Side-chain edits in a minibinder against a bacterial YdeI/OmpD-associated family protein

The target is a bacterial YdeI/OmpD-associated family protein, with this sequence: MSSDESDRSRLTRDIHAMPDDIRQALSTRGVMEAYRRRPPYQQNDYVGWITRAKLPATRARRLAQMLDELERGGIYMHMTWHGER

The starting minibinder is: NLLKMNPDMEKEYKEMLDAMIKKSKEVLKKDPDDKDVQSFLALAKKAKKDGLTEKLAKKLIAAADKLIDSDNDALTSMAYPFQSLLDRILAYNQ

Backbone model:
């Protein structure tokens, strides 16, 4: 219950609960640990960005992009990110 | 009154701002009448030239919000984290 309170309290945007399809995809691709090592804002923004998609095809593309970026590392939403070096 | 940024925040902001300007110009070459991209690009160029004020950051957040729903996947994927960074910069200045 309280293990992640301090991390979530530093978010500046709405906190998004992780949908089951995203959770299953992270686990199936084997990138859940990589996801959890990302800063809290990236975790929340990935979920918010994917769930904001209006069309199922758009949601699938955004989900696939997140999975690919987590697998490769060093990338956050199409931009270079240096926190994993 | 320019917004304060720590060194990591400033580096990320400059990189994202430049990337957004470049991508917006590329989108407008293919679709010159895209008013949402036109508005965002104008604000982004002003921020690069004059620096980032609270008023300009809020305008950029609103303009980025319209881009996030666009059909251009690369632009929307960049606009979302840029908007998130602007929110964090505003919070840093509270």
């Amino acid at each position: 219950m309280s293990s992640d309170e301090s991390d979530r309290s530093r978010l500046t945007r709405d906190i998004h609960a992780m949908p089951d399809d995203i959770r299953q995809a992270l686990s199936t691709r084997g990138v859940m640990e990589a996801y959890r090592r990302r800063p809290p804002y990236q975790q929340n923004d990935y979920v918010g960005w994917i769930t904001r998609a209006k069309l199922p095809a758009t949601r699938a593309r955004r989900l696939a992009q997140m999975l690919d970026e987590l697998e490769r590392g060093g990338i956050y939403m199409h931009m270079t990110w240096h926190g994993e070096r | 009154n320019l917004l304060k940024m720590n060194p990591d925040m400033e580096k990320e902001y400059k990189e994202m701002l430049d990337a957004m300007i470049k991508k917006s110009k590329e989108v407008l070459k293919k679709d010159p009448d895209d008013k949402d991209v036109q508005s965002f690009l104008a604000l982004a160029k002003k921020a690069k030239k004059d620096g980032l004020t609270e008023k300009l950051a809020k305008k950029l957040i609103a303009a980025a919000d319209k881009l996030i729903d666009s059909d251009n996947d690369a632009l929307t994927s960049m606009a979302y984290p840029f908007q998130s960074l602007l929110d964090r910069i505003l919070a840093y200045n509270q």

All structures and binding effects here are computed rather than measured, so they may be mistaken.

The first mutant combines D69H in binder helix 3 with A91R in helix 4. Originally, D69 forms a salt bridge with target R52, and A91 rests against target T12. The pair is predicted to diminish binding, so the starting design remains the template, meaning the best design so far. No reliable bound structure emerges. Losing the negative charge beside R52 is a plausible cause, though either edit could be responsible.

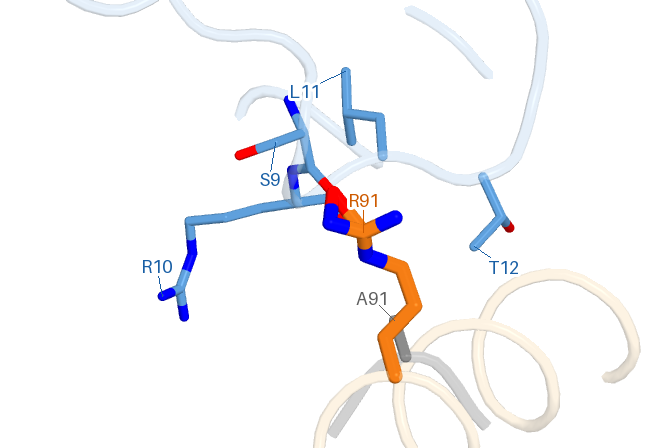
Binder edit A91R near target S9, R10, L11 and T12, with the old side chain gray, the new one orange and target residues blue. Here and below, any dashes link polar atoms that lie close in one sampled model; the text counts only contacts that most of the models share.

Next, M16F in helix 1 accompanies Y80R in helix 4. Binder M16 touches target M79, while Y80 lies across target R13, D45, G48 and W49. The modelled interaction gets weaker, and the binder's placement becomes uncertain. Arginine may be a poor substitute for a broad aromatic ring, especially near the positive R13, but its effect is not isolated.

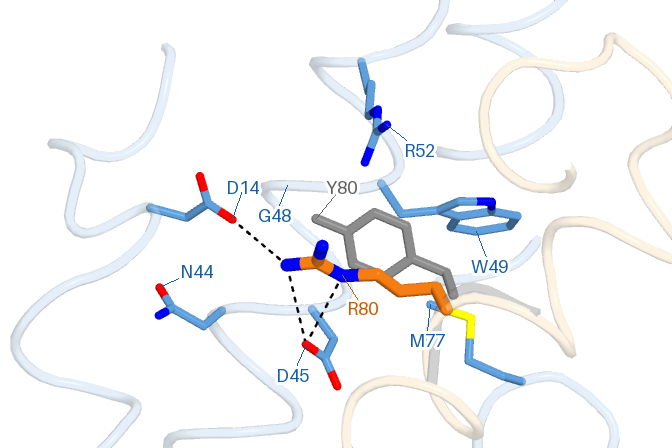
Binder edit Y80R, with target D45, G48, W49 and R52 among its neighbours.

S77P and Q83N both alter helix 4, where S77 sits against target W49 and Q83 hydrogen-bonds to target R13. Together they are predicted to diminish binding. There is no dependable pose to inspect, but proline removes a backbone hydrogen-bond donor and could distort the helix, while the shorter asparagine might not reach R13.

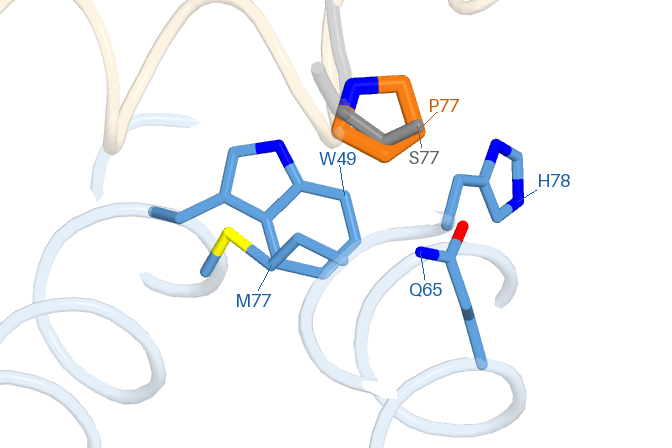
Binder edit S77P beside target W49, Q65, M77 and H78.

T76S removes a methyl group from a helix 4 residue that only grazes target W49 and R62. The modelled interaction gets much stronger, and this mutant becomes the template. Serine hydrogen-bonds to W49 and R62. Nearby, binder A74 now meets target H78, and binder S77 gains a hydrogen bond to target Q65 and contact with target M77. The smaller residue probably lets the hydroxyl orient better and the helix settle closer.

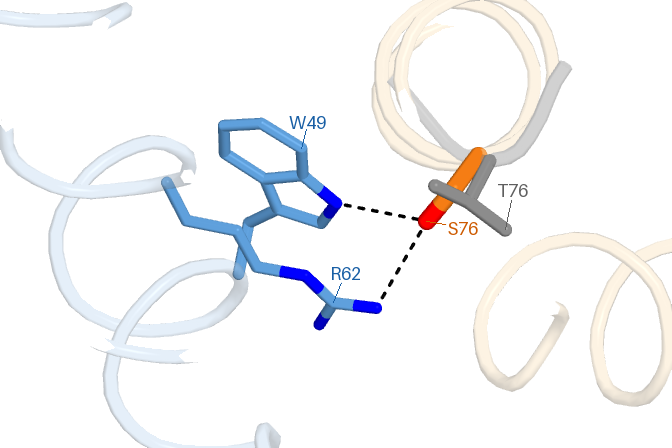
Binder edit T76S with target W49 and R62.

E15V changes a helix 1 residue with no lasting target contact, and its partner D73G changes a helix 4 aspartate that salt-bridges to target R61. This combination is predicted to diminish binding sharply. Neither new residue holds on to the target, and binder Y80 loses a backbone hydrogen bond with target R13 while picking up target M77. The missing charge pair and glycine's low helix propensity are likely causes, although E15V may contribute.

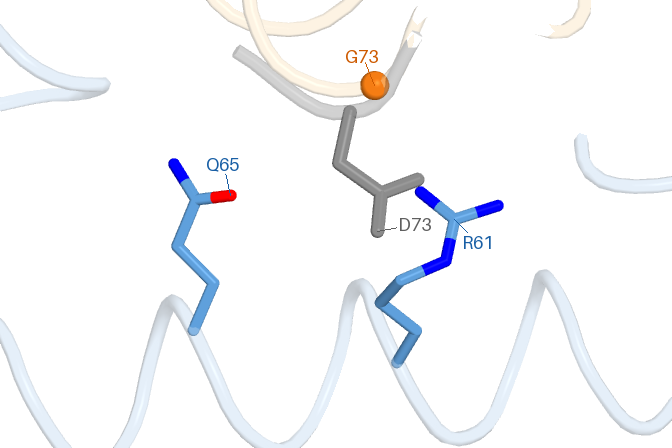
Binder edit D73G near target R61 and Q65.

Another mutant pairs D65R with S77Y. In helix 3, D65 holds target R52 through a salt bridge and a backbone hydrogen bond, while binder S77 contacts target W49, M77 and Q65. The modelled interaction becomes far weaker. The new arginine scarcely reaches R52, and the tyrosine lies against target W49 and H78 without the Q65 bond. Binder A74 and M78 also lose H78, suggesting crowding on top of charge repulsion.

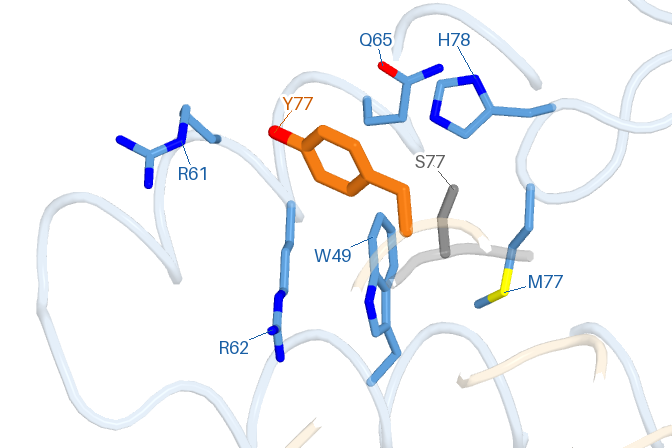
Binder edit S77Y among target W49, R62, Q65, M77 and H78.

Y80L acts alone on the binder tyrosine that covers target R13, D45, G48 and W49. The result is a much weaker modelled interaction. Leucine keeps D45 and W49 but gives up R13 and G48, and binder S77 switches its hydrogen bond from target Q65 to H78. Hydrophobicity alone seems insufficient here, and the ring's reach and flat shape probably matter.

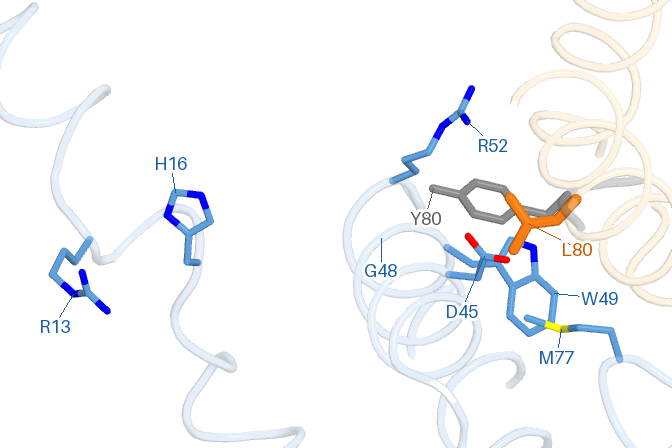
Binder edit Y80L facing target R13, D45, G48 and W49.

I68V shortens a helix 3 residue that leans on target R52 and makes a backbone hydrogen bond with target R62. The edit is predicted to diminish binding. Valine preserves those contacts, yet binder Y80 and S84 lose touch with target R13. Local contacts do not explain the result, though a small shift in how the helices sit might.

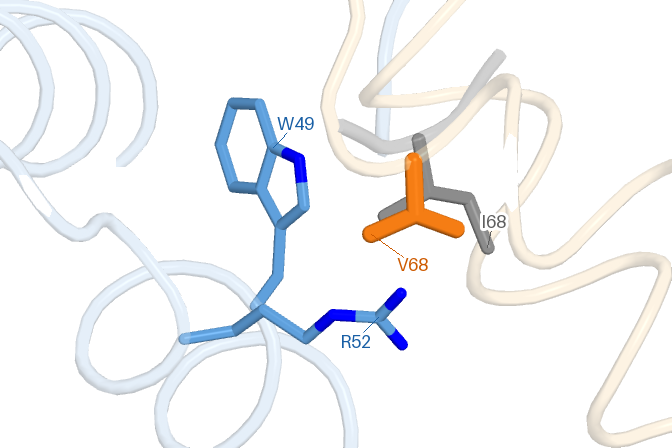
Binder edit I68V next to target W49 and R52.

I68L changes the same isoleucine beside target R52 and R62, together with A74Q, where the helix 4 alanine touches target H78. Here the modelled interaction weakens greatly. Contact with R52 and H78 survives, but the R62 backbone bond disappears, as do the hydrogen bonds from binder D65 to target R52 and binder S76 to target W49. Leucine's different branching or glutamine's bulk could be disturbing the fit.

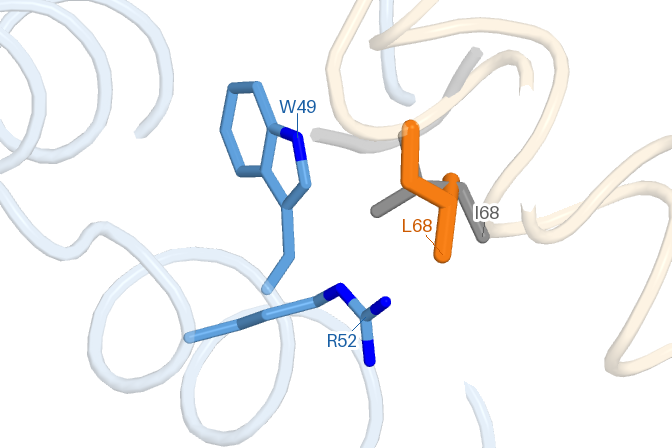
Binder edit I68L next to target W49 and R52.

M78N and S84W come together in helix 4. Binder M78 lies against target H78 and M79, and S84 touches target R13 and hydrogen-bonds to target D45. Predicted binding diminishes. Asparagine trades the methionine's contacts for a hydrogen bond to the backbone of target M77, while tryptophan only brushes target Y41 and D45. Binder Y80 and Q83 also let go of R13, so the large ring may fit poorly in this polar patch.

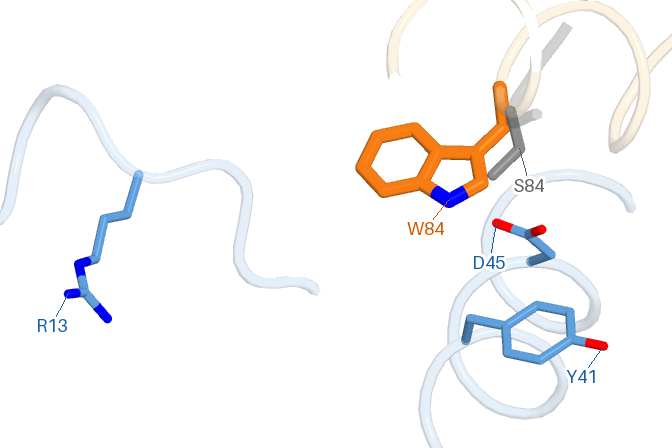
Binder edit S84W with target R13, Y41 and D45.

Q83M puts a nonpolar side chain of similar length in place of the binder glutamine that touches and hydrogen-bonds to target R13. The modelled interaction gets weaker. Methionine finds no steady partner, and binder Y80 and S84 lose R13 as well. The glutamine's amide probably helps hold that flexible loop arginine where its neighbours can reach it.

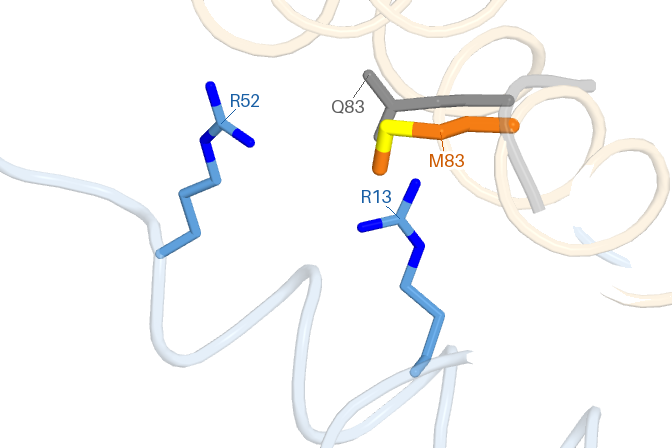
Binder edit Q83M near target R13 and R52.

S76T restores threonine where the binder serine bonds to target W49 and R62, and P81K replaces a helix 4 proline resting on target Y76 and M77. This mutant is predicted to diminish binding. Lysine retains the proline's partners, whereas threonine bonds only to W49. That agrees with the earlier preference for serine, although the lysine may carry its own cost.

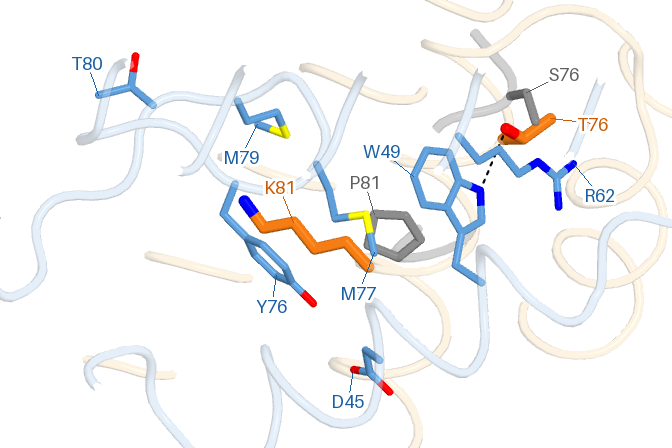
Binder edits P81K and S76T with target W49, R62, Y76 and M77.

M16Q and A91K introduce polar side chains where binder M16 contacts target M79 and A91 just skims target T12. The pair is predicted to boost binding, and both edits join T76S in the template. Glutamine still touches M79, lysine still only skims T12, and binder Q83 loses some contact with target R13. These contacts do not explain the gain, and neither edit can be credited alone.

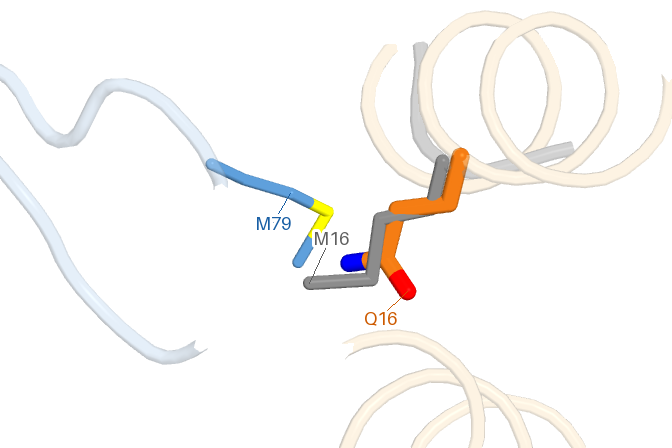
Binder edit M16Q beside target M79.

I68W places a large aromatic residue at the helix 3 position that contacts target R52 and R62. The modelled interaction gets far weaker, with no trustworthy bound arrangement. Tryptophan is probably too bulky. Taken with the valine and leucine mutants, this suggests a site suited to isoleucine's particular size and shape.

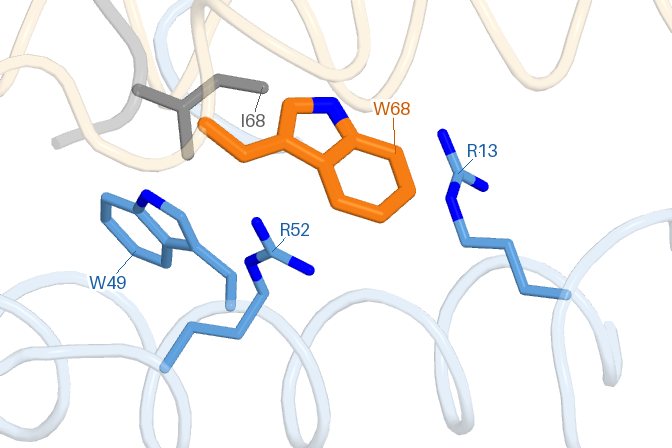
Binder edit I68W near target R13, W49 and R52.

P81A replaces the helix 4 proline lying against target Y76, M77 and M79. It is predicted to boost binding and is carried into the template. Alanine keeps Y76 and M77. Elsewhere, binder A19 reaches target M79, binder S84 hydrogen-bonds to target D45, and binder R88 meets target Y41. Restoring a backbone NH while staying small likely gives a more regular helix that lines up better with the target.

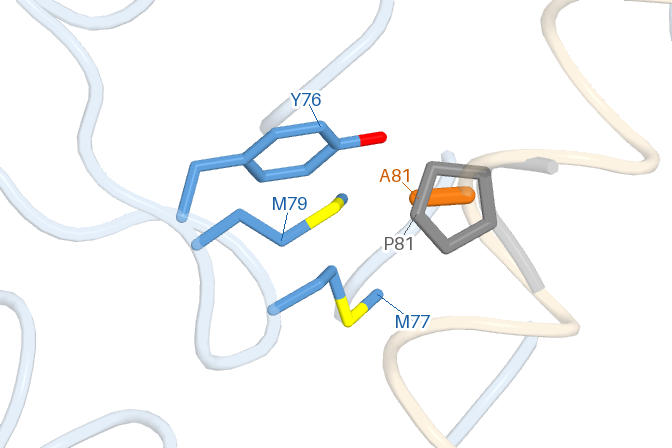
Binder edit P81A against target Y76, M77 and M79.

S77W enlarges the binder serine that touches target W49 and M77 and hydrogen-bonds to target Q65 and the M77 backbone. Binding is predicted to diminish greatly. Tryptophan spreads over target D45, Y46, W49, Y76, M77 and H78 and bonds to target E69, but the serine's hydrogen bonds vanish and binder M78 loses target H78 and M79. As with tyrosine, the ring seems to win its contacts by displacing better ones.

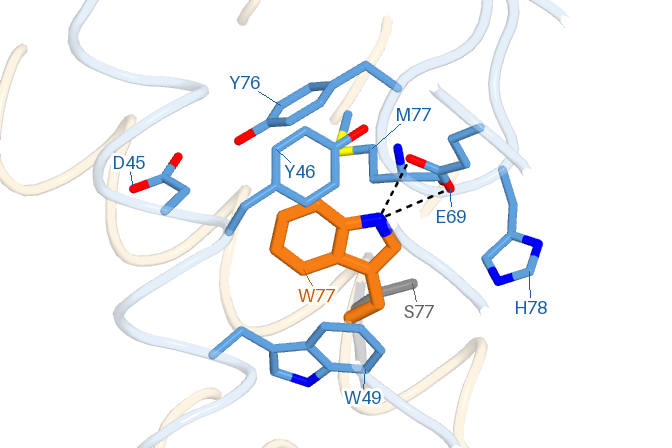
Binder edit S77W among target D45, Y46, W49, E69, Y76, M77 and H78.

D71E lengthens a binder loop residue in glancing contact with target R61, while K91Q replaces the lysine now resting on target T12. The modelled interaction is essentially unchanged, so the template stays. Glutamate remains at the fringe of R61, and glutamine makes no steady contact, suggesting that neither original contact contributes much.

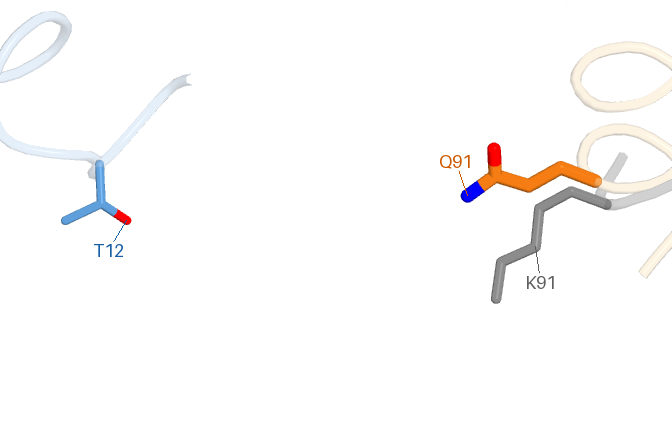
Binder edit K91Q near target T12.

K14R and K29A alter helix 1 lysines that have no persistent contact with the target. Predicted binding holds about level, and the template is kept. The replacements do not engage the target either, which probably explains why they are tolerated.

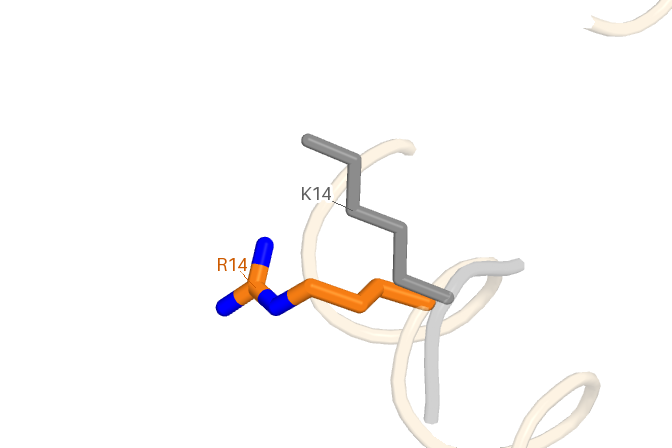
Binder edit K14R, with no target residue close enough to be drawn.

The best design overall carries M16Q, T76S, P81A and A91K. Its interface is confidently predicted, and its modelled interaction is much stronger than that of the starting design. Its sequence is: NLLKMNPDMEKEYKEQLDAMIKKSKEVLKKDPDDKDVQSFLALAKKAKKDGLTEKLAKKLIAAADKLIDSDNDALSSMAYAFQSLLDRILKYNQ

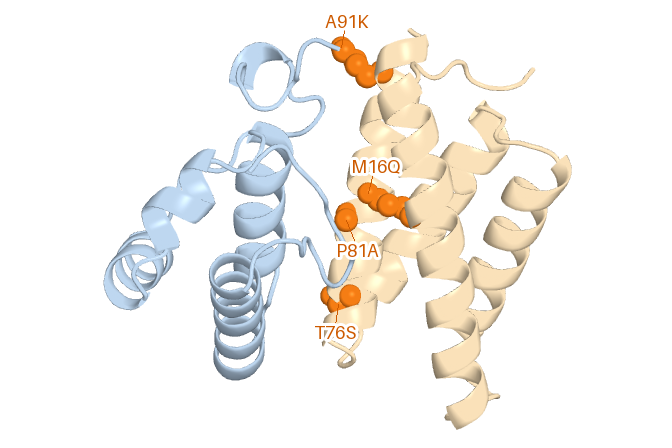
The whole final complex, with the target pale blue, the binder pale orange and the side chains that differ from the start as orange spheres.

For this target, the predictions favor a binder whose helix 4 lies close to the surface, using small residues where the fit appears tight. That means serine at 76 to bond with target W49 and R62, serine at 77 for target Q65 and M77, and alanine at 81 against target Y76 and M77. Larger side chains suit position 80, where tyrosine covers target D45, G48 and W49, and position 78, where methionine meets target H78 and M79. In helix 3, isoleucine is the preferred residue at 68.

Around that core, the predictions favor acidic and polar partners for the target's arginines: binder D65 and D69 for R52, D73 for R61, and Q83, S84 and D87 for R13. Of these, only Q83 is tested alone. Binder Q16 and K91 are favored as a pair, while positions 14, 29, 71 and 91 appear to allow some variation. The changes to avoid are aromatic bulk at 77, threonine at 76, losing the ring at 80, reshaping 68, and removing or reversing the polar and charged groups that face those arginines.